Side-chain replacements in a minibinder against an Acinetobacter phage tail assembly protein

The starting design was an 88-residue helical minibinder that lay against its target, an Acinetobacter phage tail assembly protein, mainly through helices 1 and 3. All structures and binding changes here were computed, not measured.

Target sequence: MEPTQEQIETTQTIANPNEKVIELETPIMIGGSQVTHVTVRKPSVPALSGVSLQEIYTTQVDALVKVLPKVTSPQLPAVVIAAMDPVDLAQLGGAVVYFLMPKSQRAVMDAQLSPA

Starting binder: SKSKKKIKKAFVKIIENIRKIPKTKDEKKKKKYFKEIDKSIDEMVKYNKKENKKLILFFLFRIQMGFKAFKEYEDADKIEQKIIKIVQ

Backbone model:
């Protein structure tokens, strides 16, 4: 499935702190189109319902199959998630983890990084 | 970059072994999983330079949360010490 026009416009016009773009190590096929980048949105509380944070932190496939379809553009089907390159799955789960980290942990990481 | 790919691959291996710990009763196998985790963490932190610090710290926080989730608090404390060294 291709990104919606609204999703494309958001990605192109605004550096959005509630979204992270992940470049895939192994491009995937969604609806016959090659996908090289996946945008992960900050999850809402309902998007996390029925999934433990510990499962997300440790890249449990069963948990990510439930959460990632709700927060990715293009939307990733469960079957695609289950078959993804493990590095890409870890990176997508990492994007979710980043939005859920306590501010103190994020501040530690951010203090180590020069921009870019 | 090649170092970031190696860091990511090491993280995947670490997490794969962490997920095995609660699924095994065999203490010999569990000890092997911990040994492999330690080895892979050492491989990952070898790439601790400015461009990789954020990625390594992020993965160490995730590993620490994995250990805490399985009540492996001594191993989580060891990760905290690695984080402190990187931040210095």
């Amino acid at each position: 499935m291709e990104p919606t026009q609204e999703q494309i416009e958001t990605t192109q016009t605004i550096a959005n702190p509630n979204e992270k773009v992940i470049e895939l190590e192994t491009p995937i096929m969604i609806g016959g189109s090659q996908v090289t980048h996946v945008t992960v949105r900050k999850p809402s509380v309902p998007a996390l319902s029925g999934v433990s944070l510990q499962e997300i932190y440790t890249t449990q496939v069963d948990a990510l199959v439930k959460v990632l379809p709700k927060v990715t553009s293009p939307q990733l089907p469960a079957v695609v998630i289950a078959a993804m390159d493990p590095v890409d799955l870890a990176q997508l789960g990492g994007a979710v983890v980043y939005f859920l980290m306590p501010k103190s942990q994020r501040a530690v990481m951010d203090a180590q990084l020069s921009p870019a | 970059s090649k170092s970031k790919k190696k860091i990511k691959k090491a993280f995947v291996k670490i997490i794969e072994n962490i997920r095995k710990i609660p699924k095994t009763k065999d203490e010999k196998k569990k000890k092997k999983y911990f040994k492999e985790i330690d080895k892979s963490i050492d491989e990952m932190v070898k790439y601790n330079k400015k461009e990789n610090k954020k990625l390594i710290l992020f993965f160490l926080f995730r590993i620490q949360m994995g250990f805490k989730a399985f009540k492996e608090y001594e191993d989580a404390d060891k990760i905290e010490q690695k984080i402190i060294k990187i931040v210095q």

On binder helix 1, Lys5 and Lys8 paired with target Glu25, while Arg19 hydrogen-bonded to the target backbone at Thr58 and Thr59. On helix 3, Phe58 and Phe61 covered a hydrophobic patch around target Met101 and Met109, with Arg62 and Met65 extending the interface toward target Tyr57.

1. Introducing R62H gave a large improvement in predicted binding. Histidine kept arginine's hydrogen bond to target Thr59 and its packing against target Gly94 and Val97, giving up a bond to the target's Ala90 backbone. A compact, largely neutral ring probably suited this nonpolar spot better than a long cation. The replacement was carried forward.

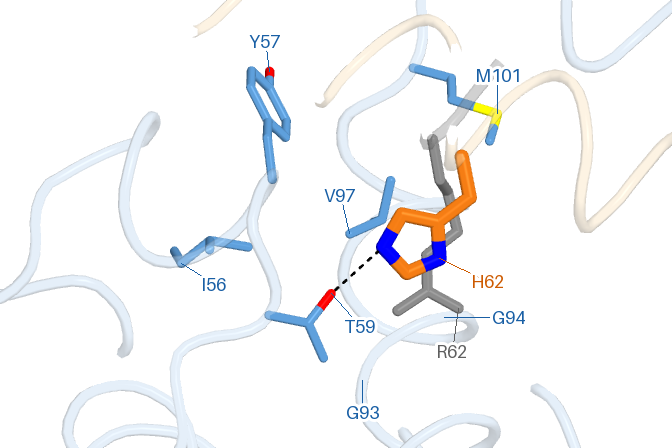
R62H, with the old side chain gray, the new one orange, and target residues including Thr59, Gly94 and Val97 blue. These views use one predicted model apiece and draw its polar contacts as dashes; the description keeps to bonds found in a majority of the models.

2. Here K23D/E51V was examined, and modelled binding was diminished relative to the best design so far. Binder Lys23 had hydrogen-bonded to target Gln60, whereas aspartate found no lasting partner. Position 51 made no steady contact either way, so the lost bond was a plausible, unproven cause.

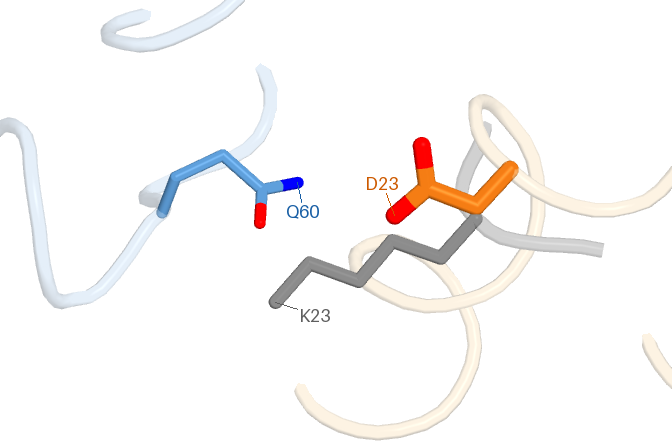
K23D beside target Gln60.

3. With K8R/R19I, the predicted complex seemed far more loosely bound. Binder Arg8 kept the salt bridge to target Glu25 and added a hydrogen bond to target Gln91. Ile19, however, only grazed target Thr59 and Gln60, where arginine had both packed and hydrogen-bonded. Losing that grip looked the likelier problem.

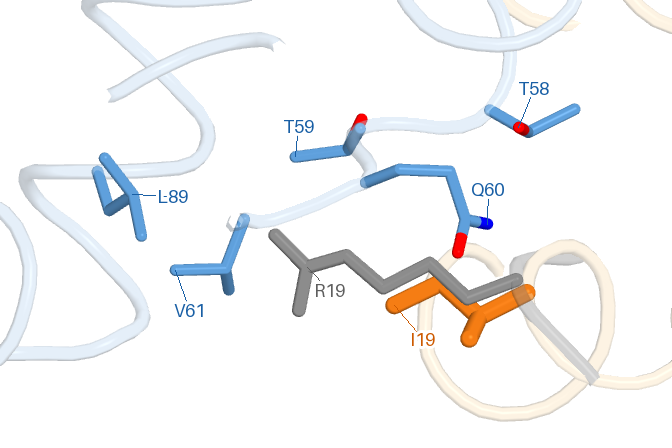
R19I with target Thr58, Thr59 and Gln60.

4. A quick pass on R19N: it seemed to hurt predicted binding badly. Asparagine still hydrogen-bonded to target Gln60 and the target's Thr58 backbone, but arginine's packing disappeared, as did binder Lys23's bond to target Gln60. Polar groups apparently could not substitute for a long side chain lying along this loop.

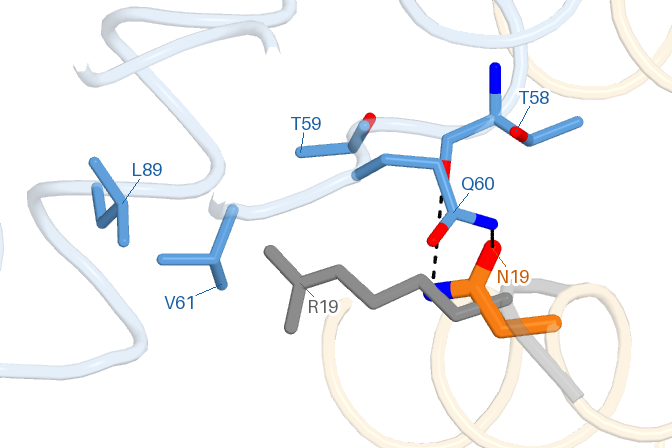
R19N with target Thr58, Thr59 and Gln60.

5. Basically, V12A/M65L pushed computed binding upward. Binder Leu65 kept methionine's contacts with target Tyr57 and Pro102 and exchanged target Val97 for Met101. Binder Ala12 still touched target Val87 but let go of Pro86, and binder Lys8 lost its salt bridge. Leucine may have fitted its hydrophobic site more neatly, although neither replacement was tested alone. Both were kept.

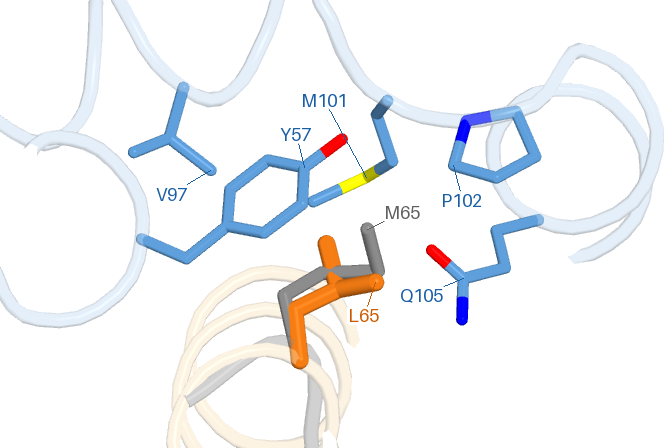
M65L among target Tyr57, Val97, Met101 and Pro102.

6. Introducing K8R gave no real shift in predicted binding. Arginine rested against target Gln91 just as lysine had, suggesting that either long cation would do. This also pointed to R19I as the trouble in mutant 3, albeit on a different background.

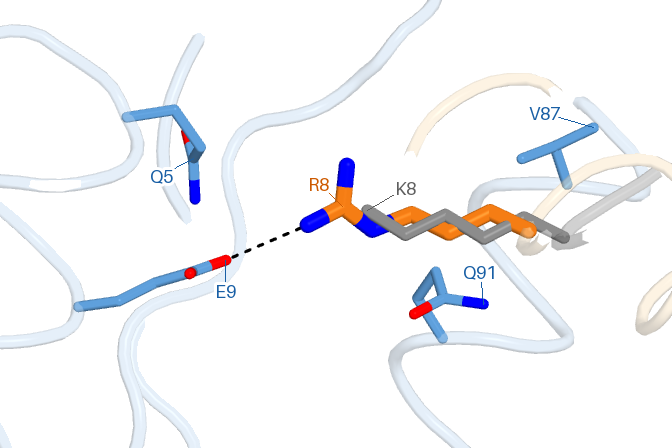
K8R near target Val87 and Gln91.

7. When R19S/A69L was examined, modelled binding was diminished. Binder Ser19 retained a backbone hydrogen bond to target Gln60 but lost arginine's bond to target Thr59 and its packing from there through Val61. Binder Leu69 still lay against target Gln54, without alanine's backbone hydrogen bond. Either loss could have contributed.

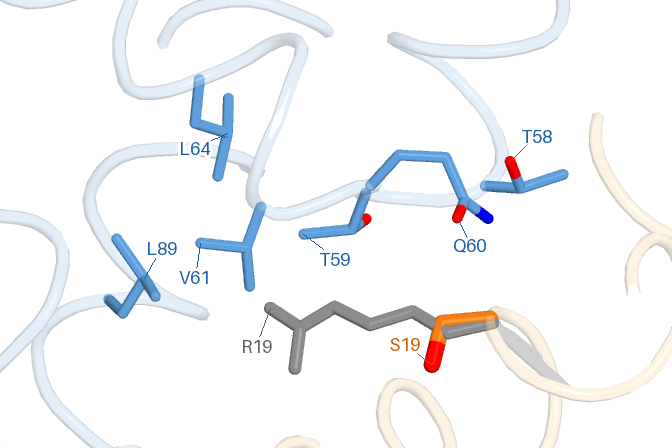
R19S with target Thr59, Gln60 and Val61.

8. With F58M/Q64K, the computed complex seemed about as tightly bound as before. Binder Met58 held on to target Tyr98 and Met109, trading target Gly94 and Met101 for Lys20. Binder Lys64 lost glutamine's hydrogen bond to target Gln105. A flexible hydrophobe was apparently tolerated at 58, unless opposing effects cancelled. Neither replacement was kept.

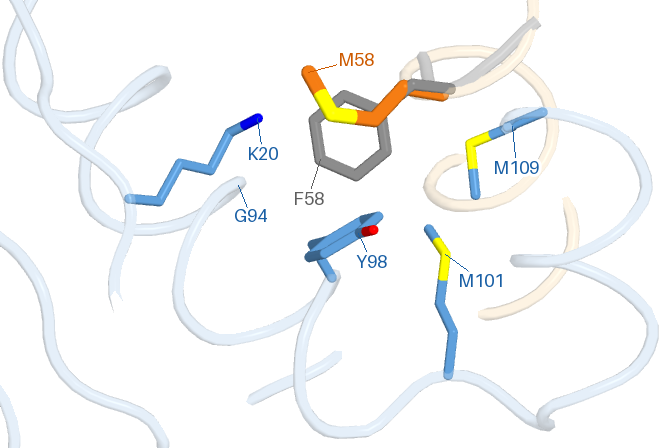
F58M with target Lys20, Tyr98 and Met109.

9. A quick look at Q64T/L65F: it seemed to hurt predicted binding severely. Binder Thr64 lost the hydrogen bond to target Gln105, while binder Phe65 kept leucine's partners and reached that glutamine too. Since mutant 8 had shed the same bond at no net cost, crowding by the ring or threonine's poor helix propensity seemed more likely.

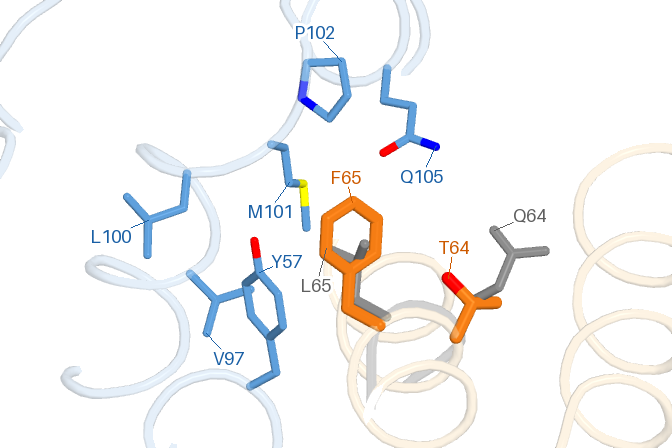
Q64T/L65F with target Tyr57, Met101, Pro102 and Gln105.

10. In short, I18N/L57A pushed modelled binding downward. Binder Ile18 had rested on target Thr58, which asparagine hardly reached. Binder Ala57 touched target Leu113 instead of Gln112, from which binder Lys53 also withdrew. Both replacements removed hydrophobic bulk, plausibly loosening the fit.

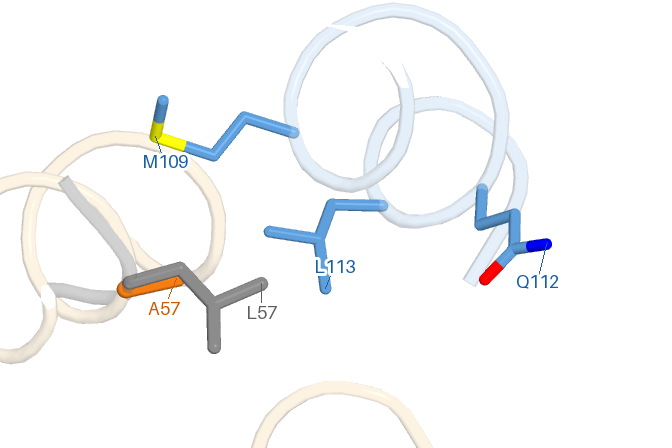
L57A near target Met109, Gln112 and Leu113.

11. Introducing R19Y/F58A brought a steep decline in predicted binding. Binder Tyr19 leaned on target Gln60 and Val61 but made none of arginine's hydrogen bonds. Binder Ala58 scarcely reached target Met101 and Met109, leaving phenylalanine's patch uncovered. Both helices probably lost support at once.

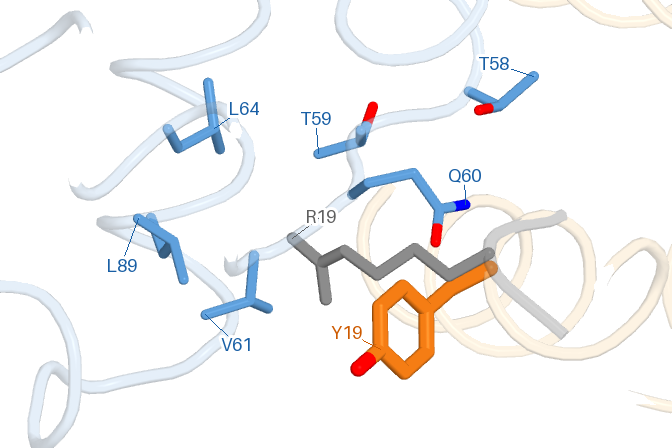
R19Y with target Thr59, Gln60 and Val61.

12. Here P22A/F58H was examined, and computed binding was enhanced. Binder His58 kept a ring against target Gly94, Tyr98 and Met109, lost target Met101, and added a hydrogen bond to the target's Gly94 backbone. Position 22 only brushed target Gln60 either way, but removing proline may have steadied helix 1. Either could explain the gain, which came despite binder Arg19 and Lys23 releasing target Gln60. This became the best design so far.

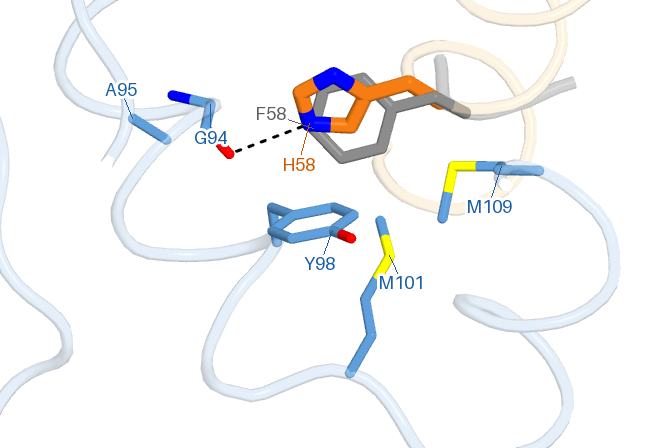
F58H with target Gly94, Tyr98 and Met109.

13. With K5R/L57P, the modelled complex seemed much more loosely bound. Binder Arg5 touched target Glu25 as lysine had. Binder Pro57 largely lost leucine's contact with target Gln112, and nearby binder Lys54 lost its salt bridge to target Asp110 and its packing against target Met109. Proline, lacking a backbone NH, probably distorted helix 3.

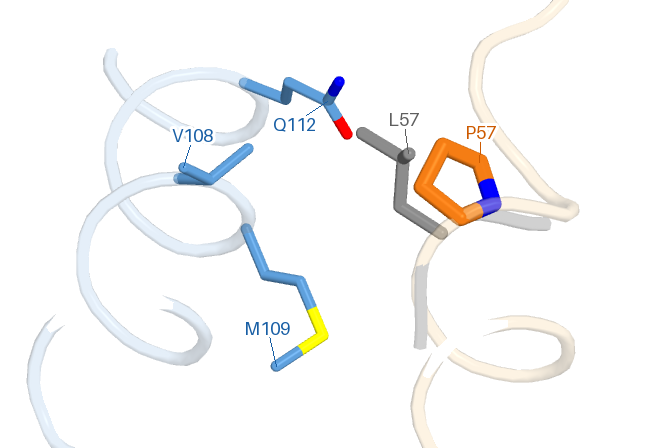
L57P near target Val108, Met109 and Gln112.

14. A quick pass on K50F/E51M: it seemed to hurt predicted binding greatly. Binder Lys50 had only skimmed target Ser114 and Pro115, as binder Glu51 had target Glu6. The mutant could not be placed reliably on the target, so its contacts offered no explanation.

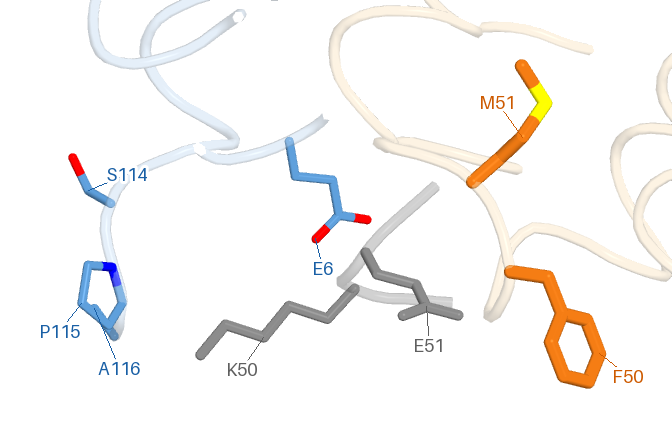
K50F/E51M laid onto the earlier design's pose, with target Glu6, Ser114 and Pro115.

15. Basically, F11L/F70Q pushed computed binding downward. Binder Phe11 had sat against target Ala90, which the smaller leucine only grazed, while binder Gln70 preserved phenylalanine's contact with target Thr58. Shorter reach at 11 or added polarity at 70 may have been responsible.

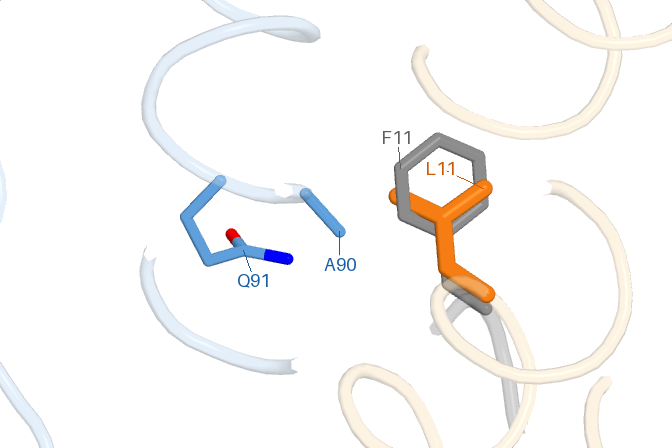
F11L beside target Ala90 and Gln91.

16. Introducing K9R/E51I left predicted binding essentially unchanged. Binder position 9 stayed at the fringe of target Val87, and binder Ile51 swapped a glancing contact with target Glu6 for packing against target Pro115. That contact near the target's chain end apparently added little, and the pair was not kept.

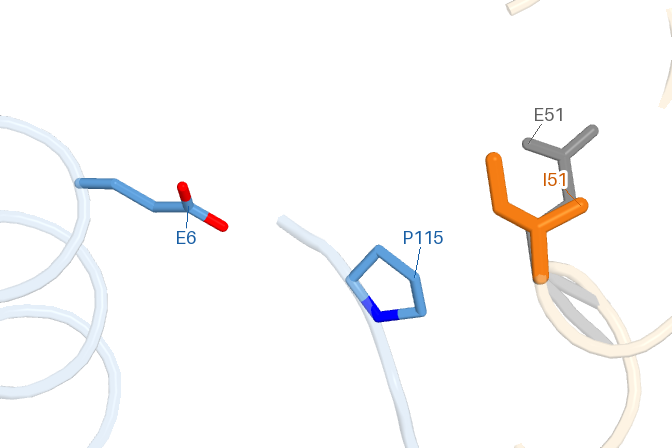
E51I with target Glu6 and Pro115.

17. When R19K was examined, modelled binding was diminished. Lysine kept the positive charge and still touched target Thr59, but lost the hydrogen bond to its backbone and the contact with target Val61. This suggested that arginine's reach and guanidinium group mattered beyond charge alone.

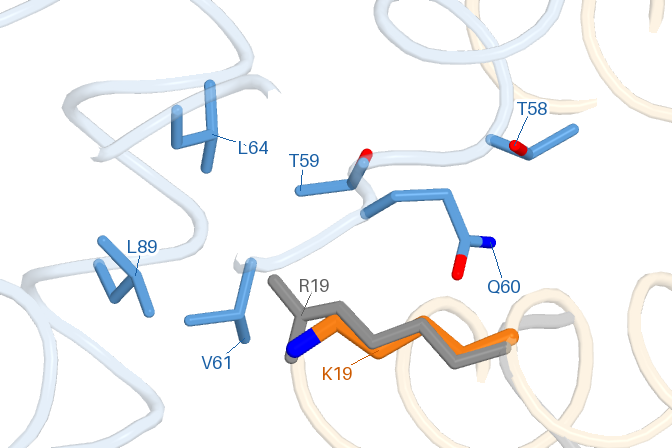
R19K with target Thr59, Gln60 and Val61.

18. With K5R/K8I, the predicted complex seemed far more loosely bound. Binder Arg5 gained a salt bridge to target Glu25, and binder Ile8 touched target Val87 as well as Gln91. Elsewhere, binder Ile15, Arg19 and Phe59 lost packing against target Thr59, Val61 and Gln91, respectively. The local gains may have come with an unfavorable shift of helix 1.

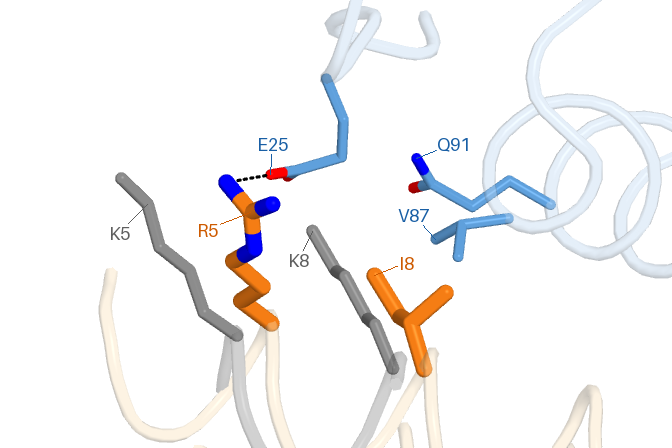
K5R/K8I with target Glu25, Val87 and Gln91.

The best design overall was mutant 12, carrying V12A/P22A/F58H/R62H/M65L. It was predicted to bind far better than the start, with a confidently modelled interface.

Final binder: SKSKKKIKKAFAKIIENIRKIAKTKDEKKKKKYFKEIDKSIDEMVKYNKKENKKLILHFLFHIQLGFKAFKEYEDADKIEQKIIKIVQ

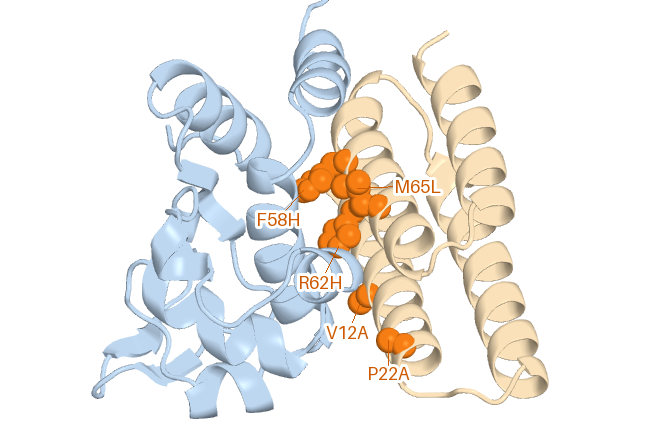
The whole final complex, target pale blue and binder pale orange, with side chains that differ from the start as orange spheres.

For this target, the predictions favored arginine at binder position 19, lying along the target's Thr59 loop and bonding to its backbone. Every mutant that replaced it fared worse, even with lysine. On helix 3, they most clearly favored histidine at 62, bonded to target Thr59 and resting on target Val97. They also favored a hydrogen-bonding ring at 58 and leucine at 65, although each arrived alongside an alanine replacement on helix 1.

Around these, the preferred binder kept hydrophobic side chains at 11, 18, 57, 61 and 70, a long cation at 8, and Lys54 paired with target Asp110, though 54 and 61 were never varied. Paired replacements argued against proline within helix 3, alanine at 57 or 58, threonine at 64 with phenylalanine at 65, and hydrophobes at both 50 and 51. Extra contacts at the edges did not reliably raise predicted binding.